# Mutating a minibinder against a DUF4160 protein

The target is a DUF4160 domain-containing protein from Lachnospiraceae.

Target sequence: MPVYIRYRGWYVYFWTNENDEPIHFHIAQGKPTPNATKIWILQNNSFRLENNNSKVPANVLRHILAVMQVSIEEYKEYWLTYHHEIHYHEPR

Starting binder sequence: QAELNSGRLSLRRLARFLRRDPGVSREALRILERAARAGVPVRTREEFDAALRSAGASPSIRRELARYRDERVARFRRAQAILASDD

Co-folded model of the target and the binder:
Amino acid sequence: MPVYIRYRGWYVYFWTNENDEPIHFHIAQGKPTPNATKIWILQNNSFRLENNNSKVPANVLRHILAVMQVSIEEYKEYWLTYHHEIHYHEPR
Amino acid sequence: QAELNSGRLSLRRLARFLRRDPGVSREALRILERAARAGVPVRTREEFDAALRSAGASPSIRRELARYRDERVARFRRAQAILASDD
Repeated sequence: MPVYIRYRGWYVYFWTNENDEPIHFHIAQGKPTPNATKIWILQNNSFRLENNNSKVPANVLRHILAVMQVSIEEYKEYWLTYHHEIHYHEPR
Repeated sequence: QAELNSGRLSLRRLARFLRRDPGVSREALRILERAARAGVPVRTREEFDAALRSAGASPSIRRELARYRDERVARFRRAQAILASDD
């Protein structure tokens, strides 16, 4: 699993699955797990929290999201290193 | 400790990304894809420009692609500065 951010023991990462997943990232403390906090990147470059299973504190989450927002195009490039394309989660 | 990993610049990755951008000229994409096939390192602005010249880029195409590179570097630096701050 590629890691995008390391911040105070927190990891921002994704799993390299075949290309059907909408673009997203996970946040975990200590070690990445498959069911860690999951956040979708929407088409308008906003974020939607799917779950906070890692119990990321609000201040840590806010800090990580600020970095992700400024570097969202670079994250998309990083995603495309391991995935064939980008498509977006559509809120229900 | 704080670390941001956007990966190293790769002409192949940049080409795949910019192909999705409607503002990028067709000629710039063609040149970028040609340069990517050469597989040379492009760690510095000088190496980036040399790869584009070897691929036959006109001065205007080199300026267009250099802007995308420079904007990427600027966003990376800004993101890294935010990440390093302790709020």

All structures and outcomes described here are model predictions, and none was measured in an experiment.

## The binder's N-terminal loop and helix 4

The first mutation was Leu9Gly, and its predicted effect was a looser hold on the target than that of the reference (the best design so far, here the starting binder). Neither residue at this loop position made steady contact with the target. Elsewhere, binder Arg72 stopped packing against target Glu74, and binder Leu83 lost its backbone hydrogen bond to target His63. Glycine may have made the loop too flexible, an indirect cost.

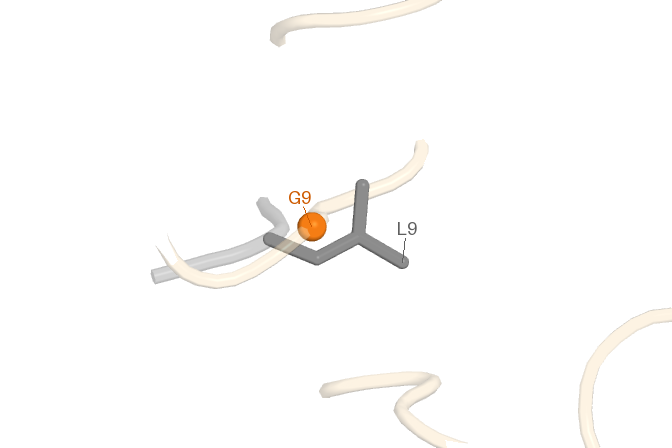
Leu9Gly, with no target residue near enough to draw; in the close-ups the old side chain is gray, the new one orange and target residues blue. Dashes in these pictures mark polar contacts in a single prediction; the text follows the consensus of the predictions, so the two can differ.

The Gln80Met mutant looked like a wash for predicted binding. Position 80, in binder helix 4, had no steady target contact before or after. Small gains, such as binder Arg75 packing on target Val70, came with losses, including the backbone hydrogen bonds from binder Ile82 and Leu83 to target His63. The reference was unchanged.

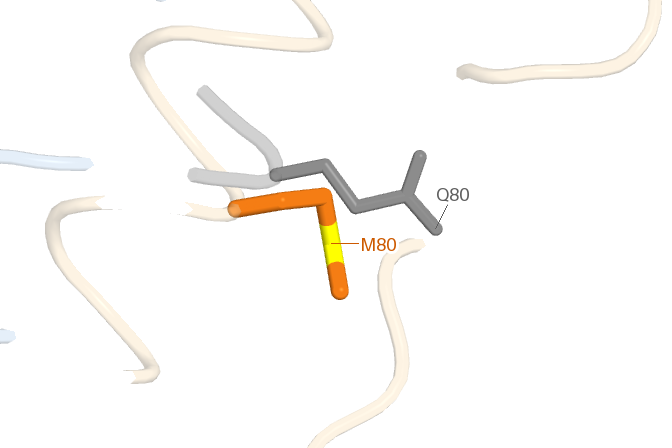
Gln80Met, with no target residue close enough to be shown.

With Tyr68Arg, the binder was predicted to bind less readily. This helix 4 position also stayed off the target. Binder Arg16 and Arg20 gained salt bridges to target Glu77 and Glu73, but binder Arg13 and Arg16 lost hydrogen bonds to target Thr81 and the Leu80 backbone. The tyrosine may have supported the binder's own fold.

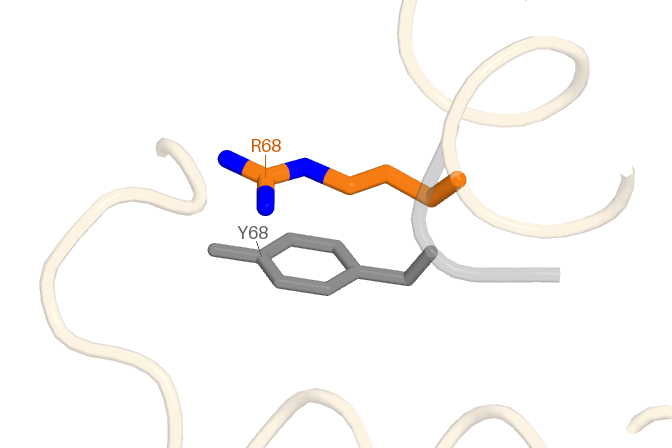
Tyr68Arg, with no target residue within drawing range.

The bottom line on Arg75His was much poorer predicted binding. From helix 4, the arginine had packed against target Glu73 and Glu74 and formed a salt bridge with Glu74. Histidine made only a hydrogen bond to the backbone of target Val70. Being shorter and mostly uncharged, it probably suited this acidic surface poorly. Binder Arg72 picked up a salt bridge to Glu74, but that did not rescue the mutant.

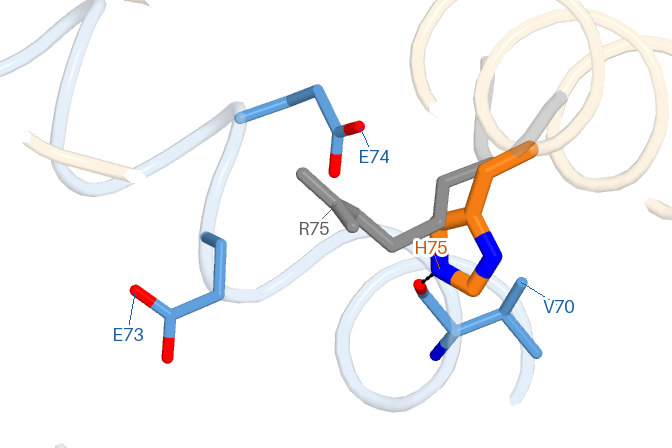
Arg75His beside target Val70, Glu73 and Glu74.

## Binder position 6 and helix 1

Next to the reference, the Ser6Asn mutant was predicted to bind about equally well. The serine, in the loop after the binder's short strand, had packed on target Tyr4, whereas asparagine only grazed target Tyr4 and Tyr78. The site seemed to tolerate another small polar residue without benefiting, and serine stayed.

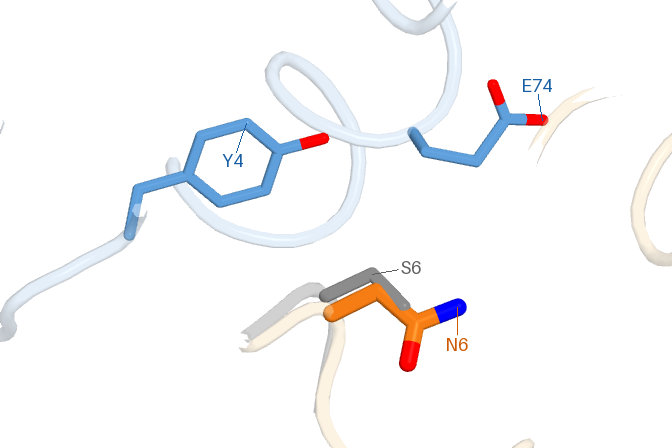
Ser6Asn near target Tyr4 and Glu74.

Changing Phe17 to alanine left the modelled hold neither tighter nor looser. The ring, in binder helix 1, had lain against target Glu73, Lys76, Glu77 and Leu80, while alanine hardly reached Glu77. Other contacts shifted, with binder Arg72 gaining a salt bridge to target Glu74 and binder Arg13 losing its hydrogen bond to target Thr81. A hydrophobic ring among mostly charged side chains may have contributed little, despite its extensive packing. Phe17Ala was not kept.

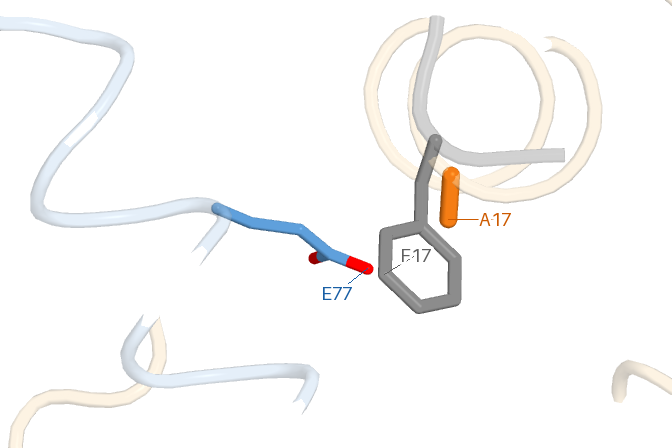
Phe17Ala near target Glu77, with the old binder laid onto the new pose.

The Arg16Glu mutant looked like a large step backward in predicted affinity. This helix 1 arginine had donated hydrogen bonds to the backbone of target Leu80 and His83. Glutamate held no steady contact, and the new packing of binder Arg13 on target Glu77 did not compensate. A carboxylate cannot donate to backbone carbonyls, and its negative charge was probably unwelcome near the target's glutamates.

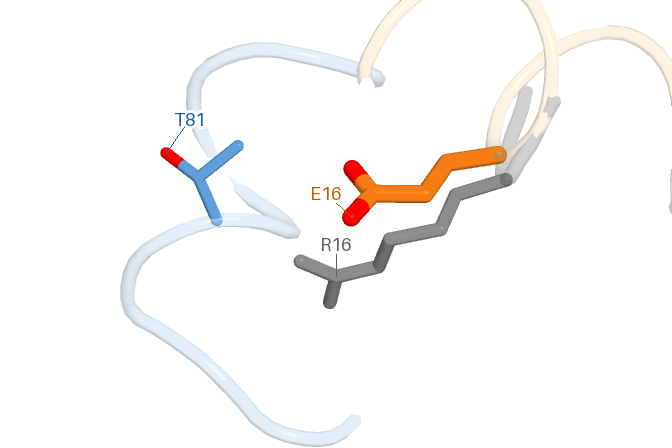
Arg16Glu near target Thr81, with the old binder superposed on the new pose.

Carrying Phe17Gln and Ile61Val together, the binder was predicted to bind more readily, and this mutant became the reference. Gln17 traded the ring's packing for a hydrogen bond to target Glu74, a plausible fit for a polar surface. Position 61, in helix 4, made no steady target contact as either residue. Binder Glu3, Asn5 and Ser6 gained packing on target Arg6, Tyr78 and Glu74, respectively, while binder Arg13 and Arg16 lost hydrogen bonds to target Thr81 and Leu80. Neither mutation was tested alone, so the gain belonged to the pair.

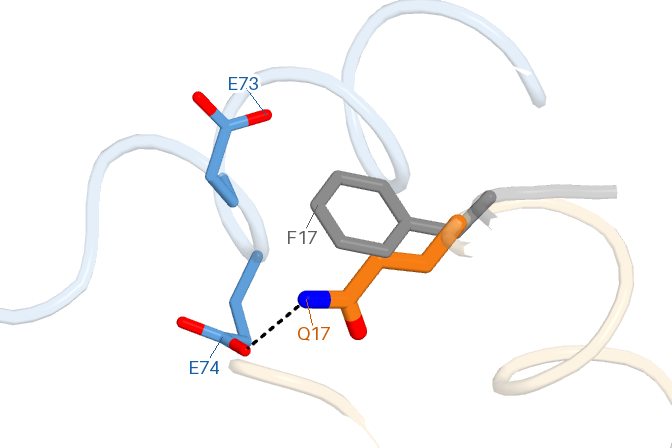
Phe17Gln beside target Glu73 and Glu74, with the old binder laid onto the new pose.

## Helix 4 and the target's helical face

The verdict on Tyr68Arg, applied to this new reference, was poorer predicted binding. Again the position had no steady target contact. Binder Ile82 gained contacts with target His63 and Val70, but binder Asn5 lost its packing on target Tyr78, and binder Ser6 lost its packing on target Tyr4 and Glu74. A penalty in both backgrounds, with different contacts lost, fitted a structural role for the tyrosine.

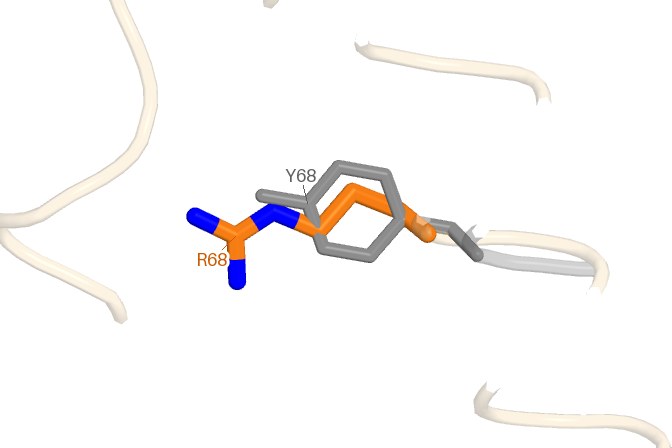
Tyr68Arg in the new background, with no target residue close enough to draw.

Compared with the reference, the Ser6Leu and Ala79Gln double mutant was predicted to bind far worse. Binder Ser6 had packed on target Tyr4 and Glu74, and Ala79, in helix 4, had lightly brushed target Val67 and Val70. The mutant could not be placed reliably on the target, so its contacts were unknown. Both mutations added bulk at the interface and might have caused crowding, but neither could be blamed individually.

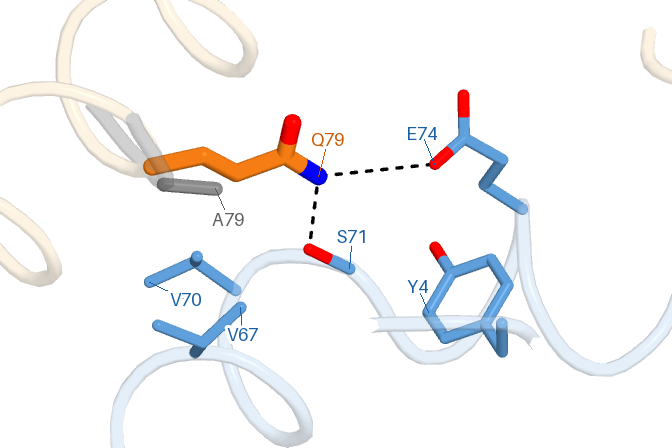
Ala79Gln with target Tyr4, Val67, Val70, Ser71 and Glu74.

For Arg78Phe, the computed effect was a much looser hold. The helix 4 arginine had packed on target Val70, presumably through the hydrocarbon part of its side chain. Although phenylalanine might seem a natural partner for valine, the mutant yielded no trustworthy binding pose. The rigid ring may have fitted badly, or the lost positive charge may have mattered; the contacts did not settle this.

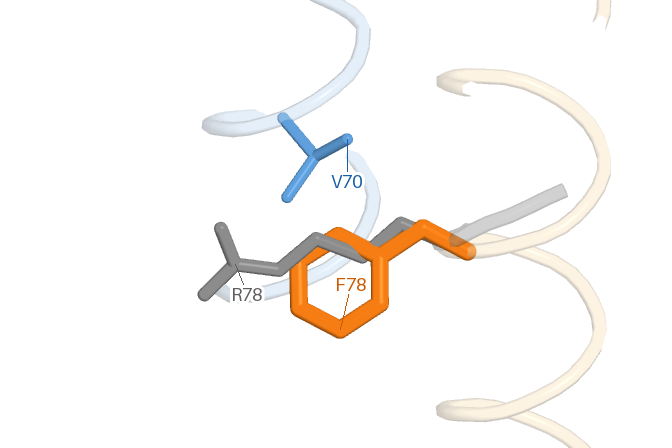
Arg78Phe next to target Val70.

The Arg72Phe mutant looked like a major setback for predicted binding. In the reference, this helix 4 arginine packed against target Glu74, and in the starting binder it had also formed a salt bridge with target Glu77. With phenylalanine, the binder's position on the target was uncertain. An uncharged ring was probably a poor substitute beside these carboxylates.

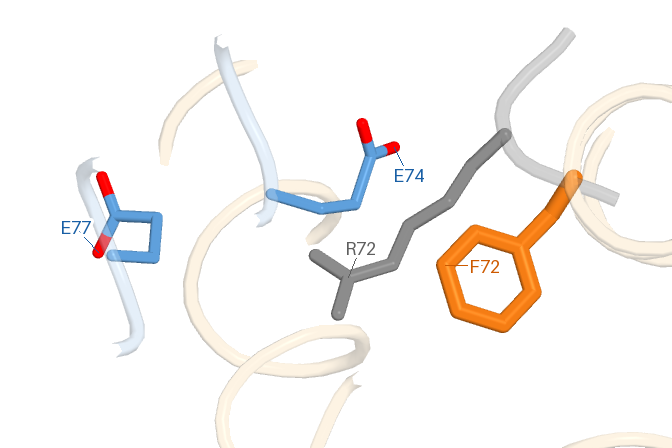
Arg72Phe near target Glu74 and Glu77.

With Gln80Met, now added to Phe17Gln and Ile61Val, the binder was predicted to bind more readily, and it became the reference. Met80 still made no steady target contact. The differences lay in helix 1, where binder Arg16 gained packing on target Leu80 and a hydrogen bond to Thr81, and binder Gln17 packed on target Glu77. Binder Arg20 lost contacts with target Glu73 and Leu80. Methionine favors helices and may have helped the binder settle, though the contacts did not establish a cause. Since the same mutation had been neutral earlier, its value appeared to depend on the background.

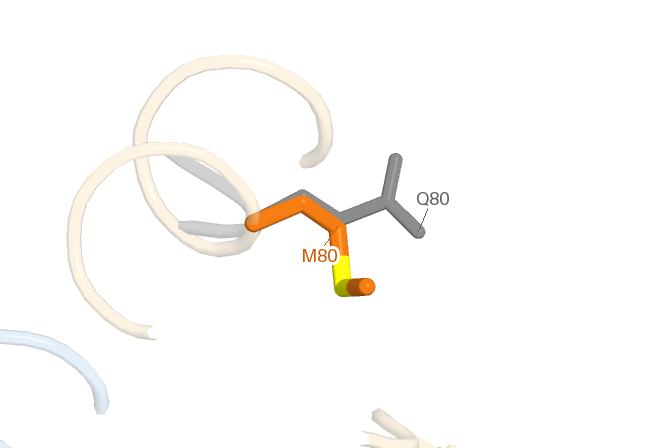
Gln80Met in the Phe17Gln and Ile61Val background, with no target residue near enough to show.

The result for Arg72Ala was far poorer predicted binding. In the current reference, the arginine packed on target Glu74 and formed a salt bridge with Glu77, whereas alanine scarcely touched Glu74. Binder Arg20 gained a salt bridge to target Glu77, but binder Arg13 lost its own, and binder Leu4 and Arg16 lost packing on target Val67 and Leu80. With both a large and a small nonpolar replacement faring badly, arginine's charge and reach were the likely requirements.

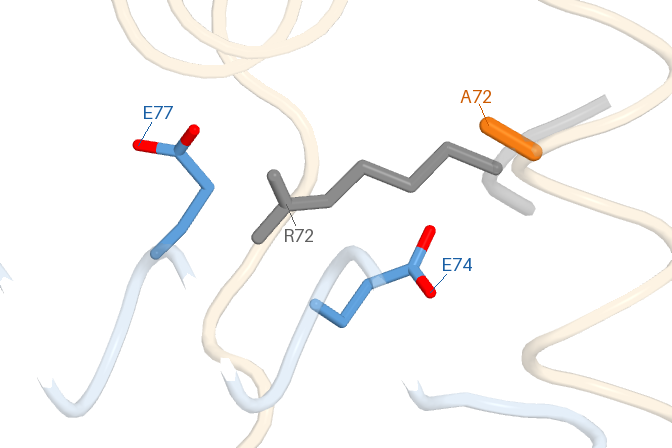
Arg72Ala near target Glu74 and Glu77.

## The binder's termini and the patch around target Val67

Set against the reference, the Ser85Thr mutant was expected to bind about equally well. In the binder's C-terminal loop, Ser85 had made a backbone hydrogen bond to target His63, while threonine only skimmed target Tyr7 and His63. That peripheral bond seemed dispensable, but the mutation brought no gain and was dropped.

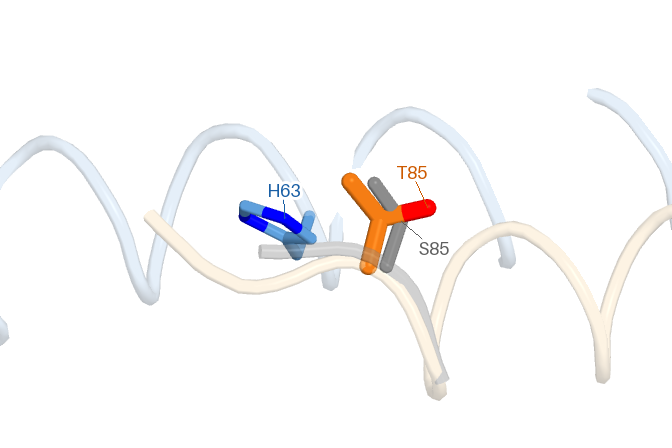
Ser85Thr beside target His63.

The change Glu3Val made the predicted hold neither tighter nor looser. In the binder's strand, Glu3 had engaged target Arg6 through a backbone-to-backbone hydrogen bond, packing and a salt bridge. Valine, which suits strands, preserved everything except the salt bridge. Backbone pairing therefore seemed more important here than charge. The reference kept its glutamate.

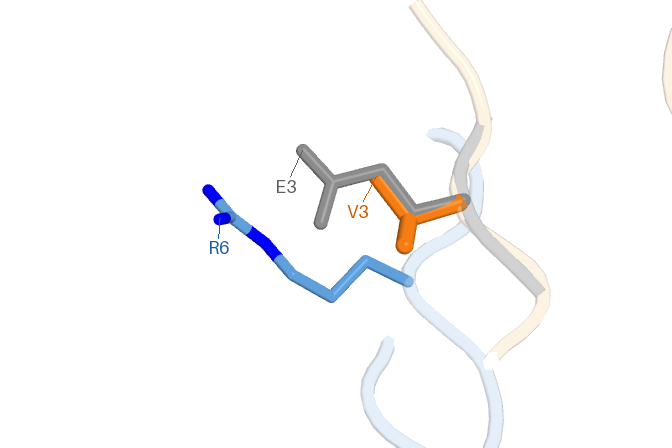
Glu3Val beside target Arg6.

The Ala79Gly mutant looked like an improvement in predicted binding and became the reference. The helix 4 alanine had packed on target Val67, while glycine made only faint contact with target Val67 and Val70. Binder Arg16 gained packing on target Thr81 and binder Ser85 gained a hydrogen bond to target His63, although binder Asn5 lost one to the target Val3 backbone. Glycine usually destabilizes helices, but removing the methyl group may have let this one sit more comfortably against the target. That would be consistent with the double mutant containing Ala79Gln, without proving why it fared poorly.

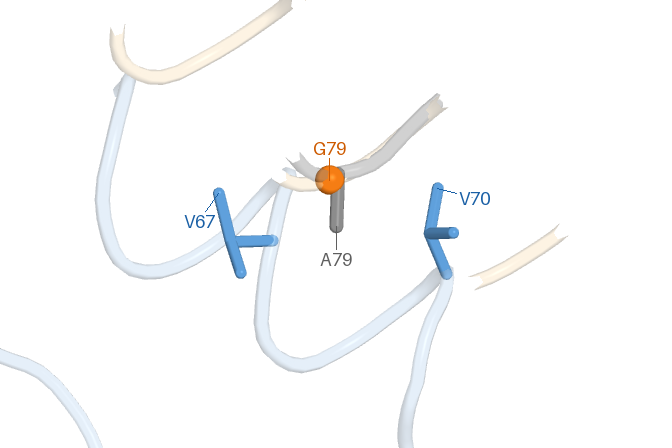
Ala79Gly facing target Val67 and Val70.

## The interface as a whole

The best design overall carried Phe17Gln, Ile61Val, Ala79Gly and Gln80Met. It was predicted to bind far better than the starting binder, and its interface was modelled with confidence.

Final binder sequence: QAELNSGRLSLRRLARQLRRDPGVSREALRILERAARAGVPVRTREEFDAALRSAGASPSVRRELARYRDERVARFRRGMAILASDD

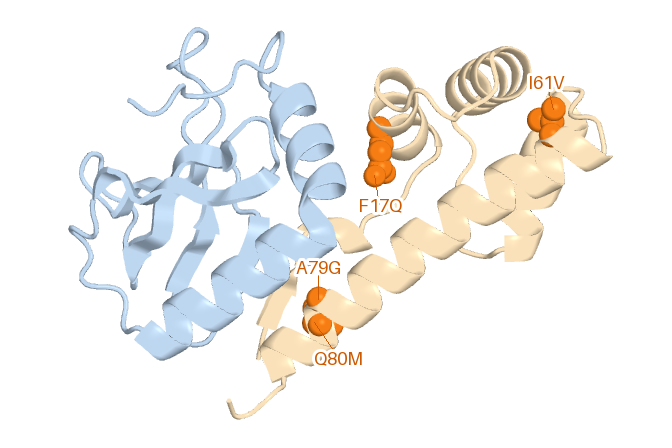
The final complex, with the target pale blue, the binder pale orange and the side chains that differ from the start as orange spheres.

Above all, the predictions favored long, positively charged side chains facing the target's acidic helix. In the final model, binder Arg75 paired with target Glu74, binder Arg13, Arg16 and Arg72 with Glu77, and binder Arg20 with Glu73. Every replacement tried at binder positions 16, 72 and 75 was very costly, as was phenylalanine in place of binder Arg78 over target Val70. Binder position 17 did not need a ring, and the preferred design had a polar glutamine there.

Hydrophobic binder residues covered the neighboring patch, with Leu4 on target Tyr4, Ile5 and Val67, Ile82 on target His63, Ala66 and Val67, and Leu83 on target Ile5, Tyr7 and Val67. These were never mutated, so their importance was inferred from contacts alone. The binder's strand paired its backbone with target Tyr4 and Arg6, and binder positions 3 and 85 tolerated the substitutions tried.

The models also favored glycine at binder position 79, a small polar residue at 6 and, in the later background, methionine at 80. They argued against negative charge at binder position 16, aromatic rings at 72 or 78, and added bulk at 6 and 79 together. They likewise disfavored glycine for binder Leu9 and arginine for binder Tyr68, although neither position made steady contact with the target.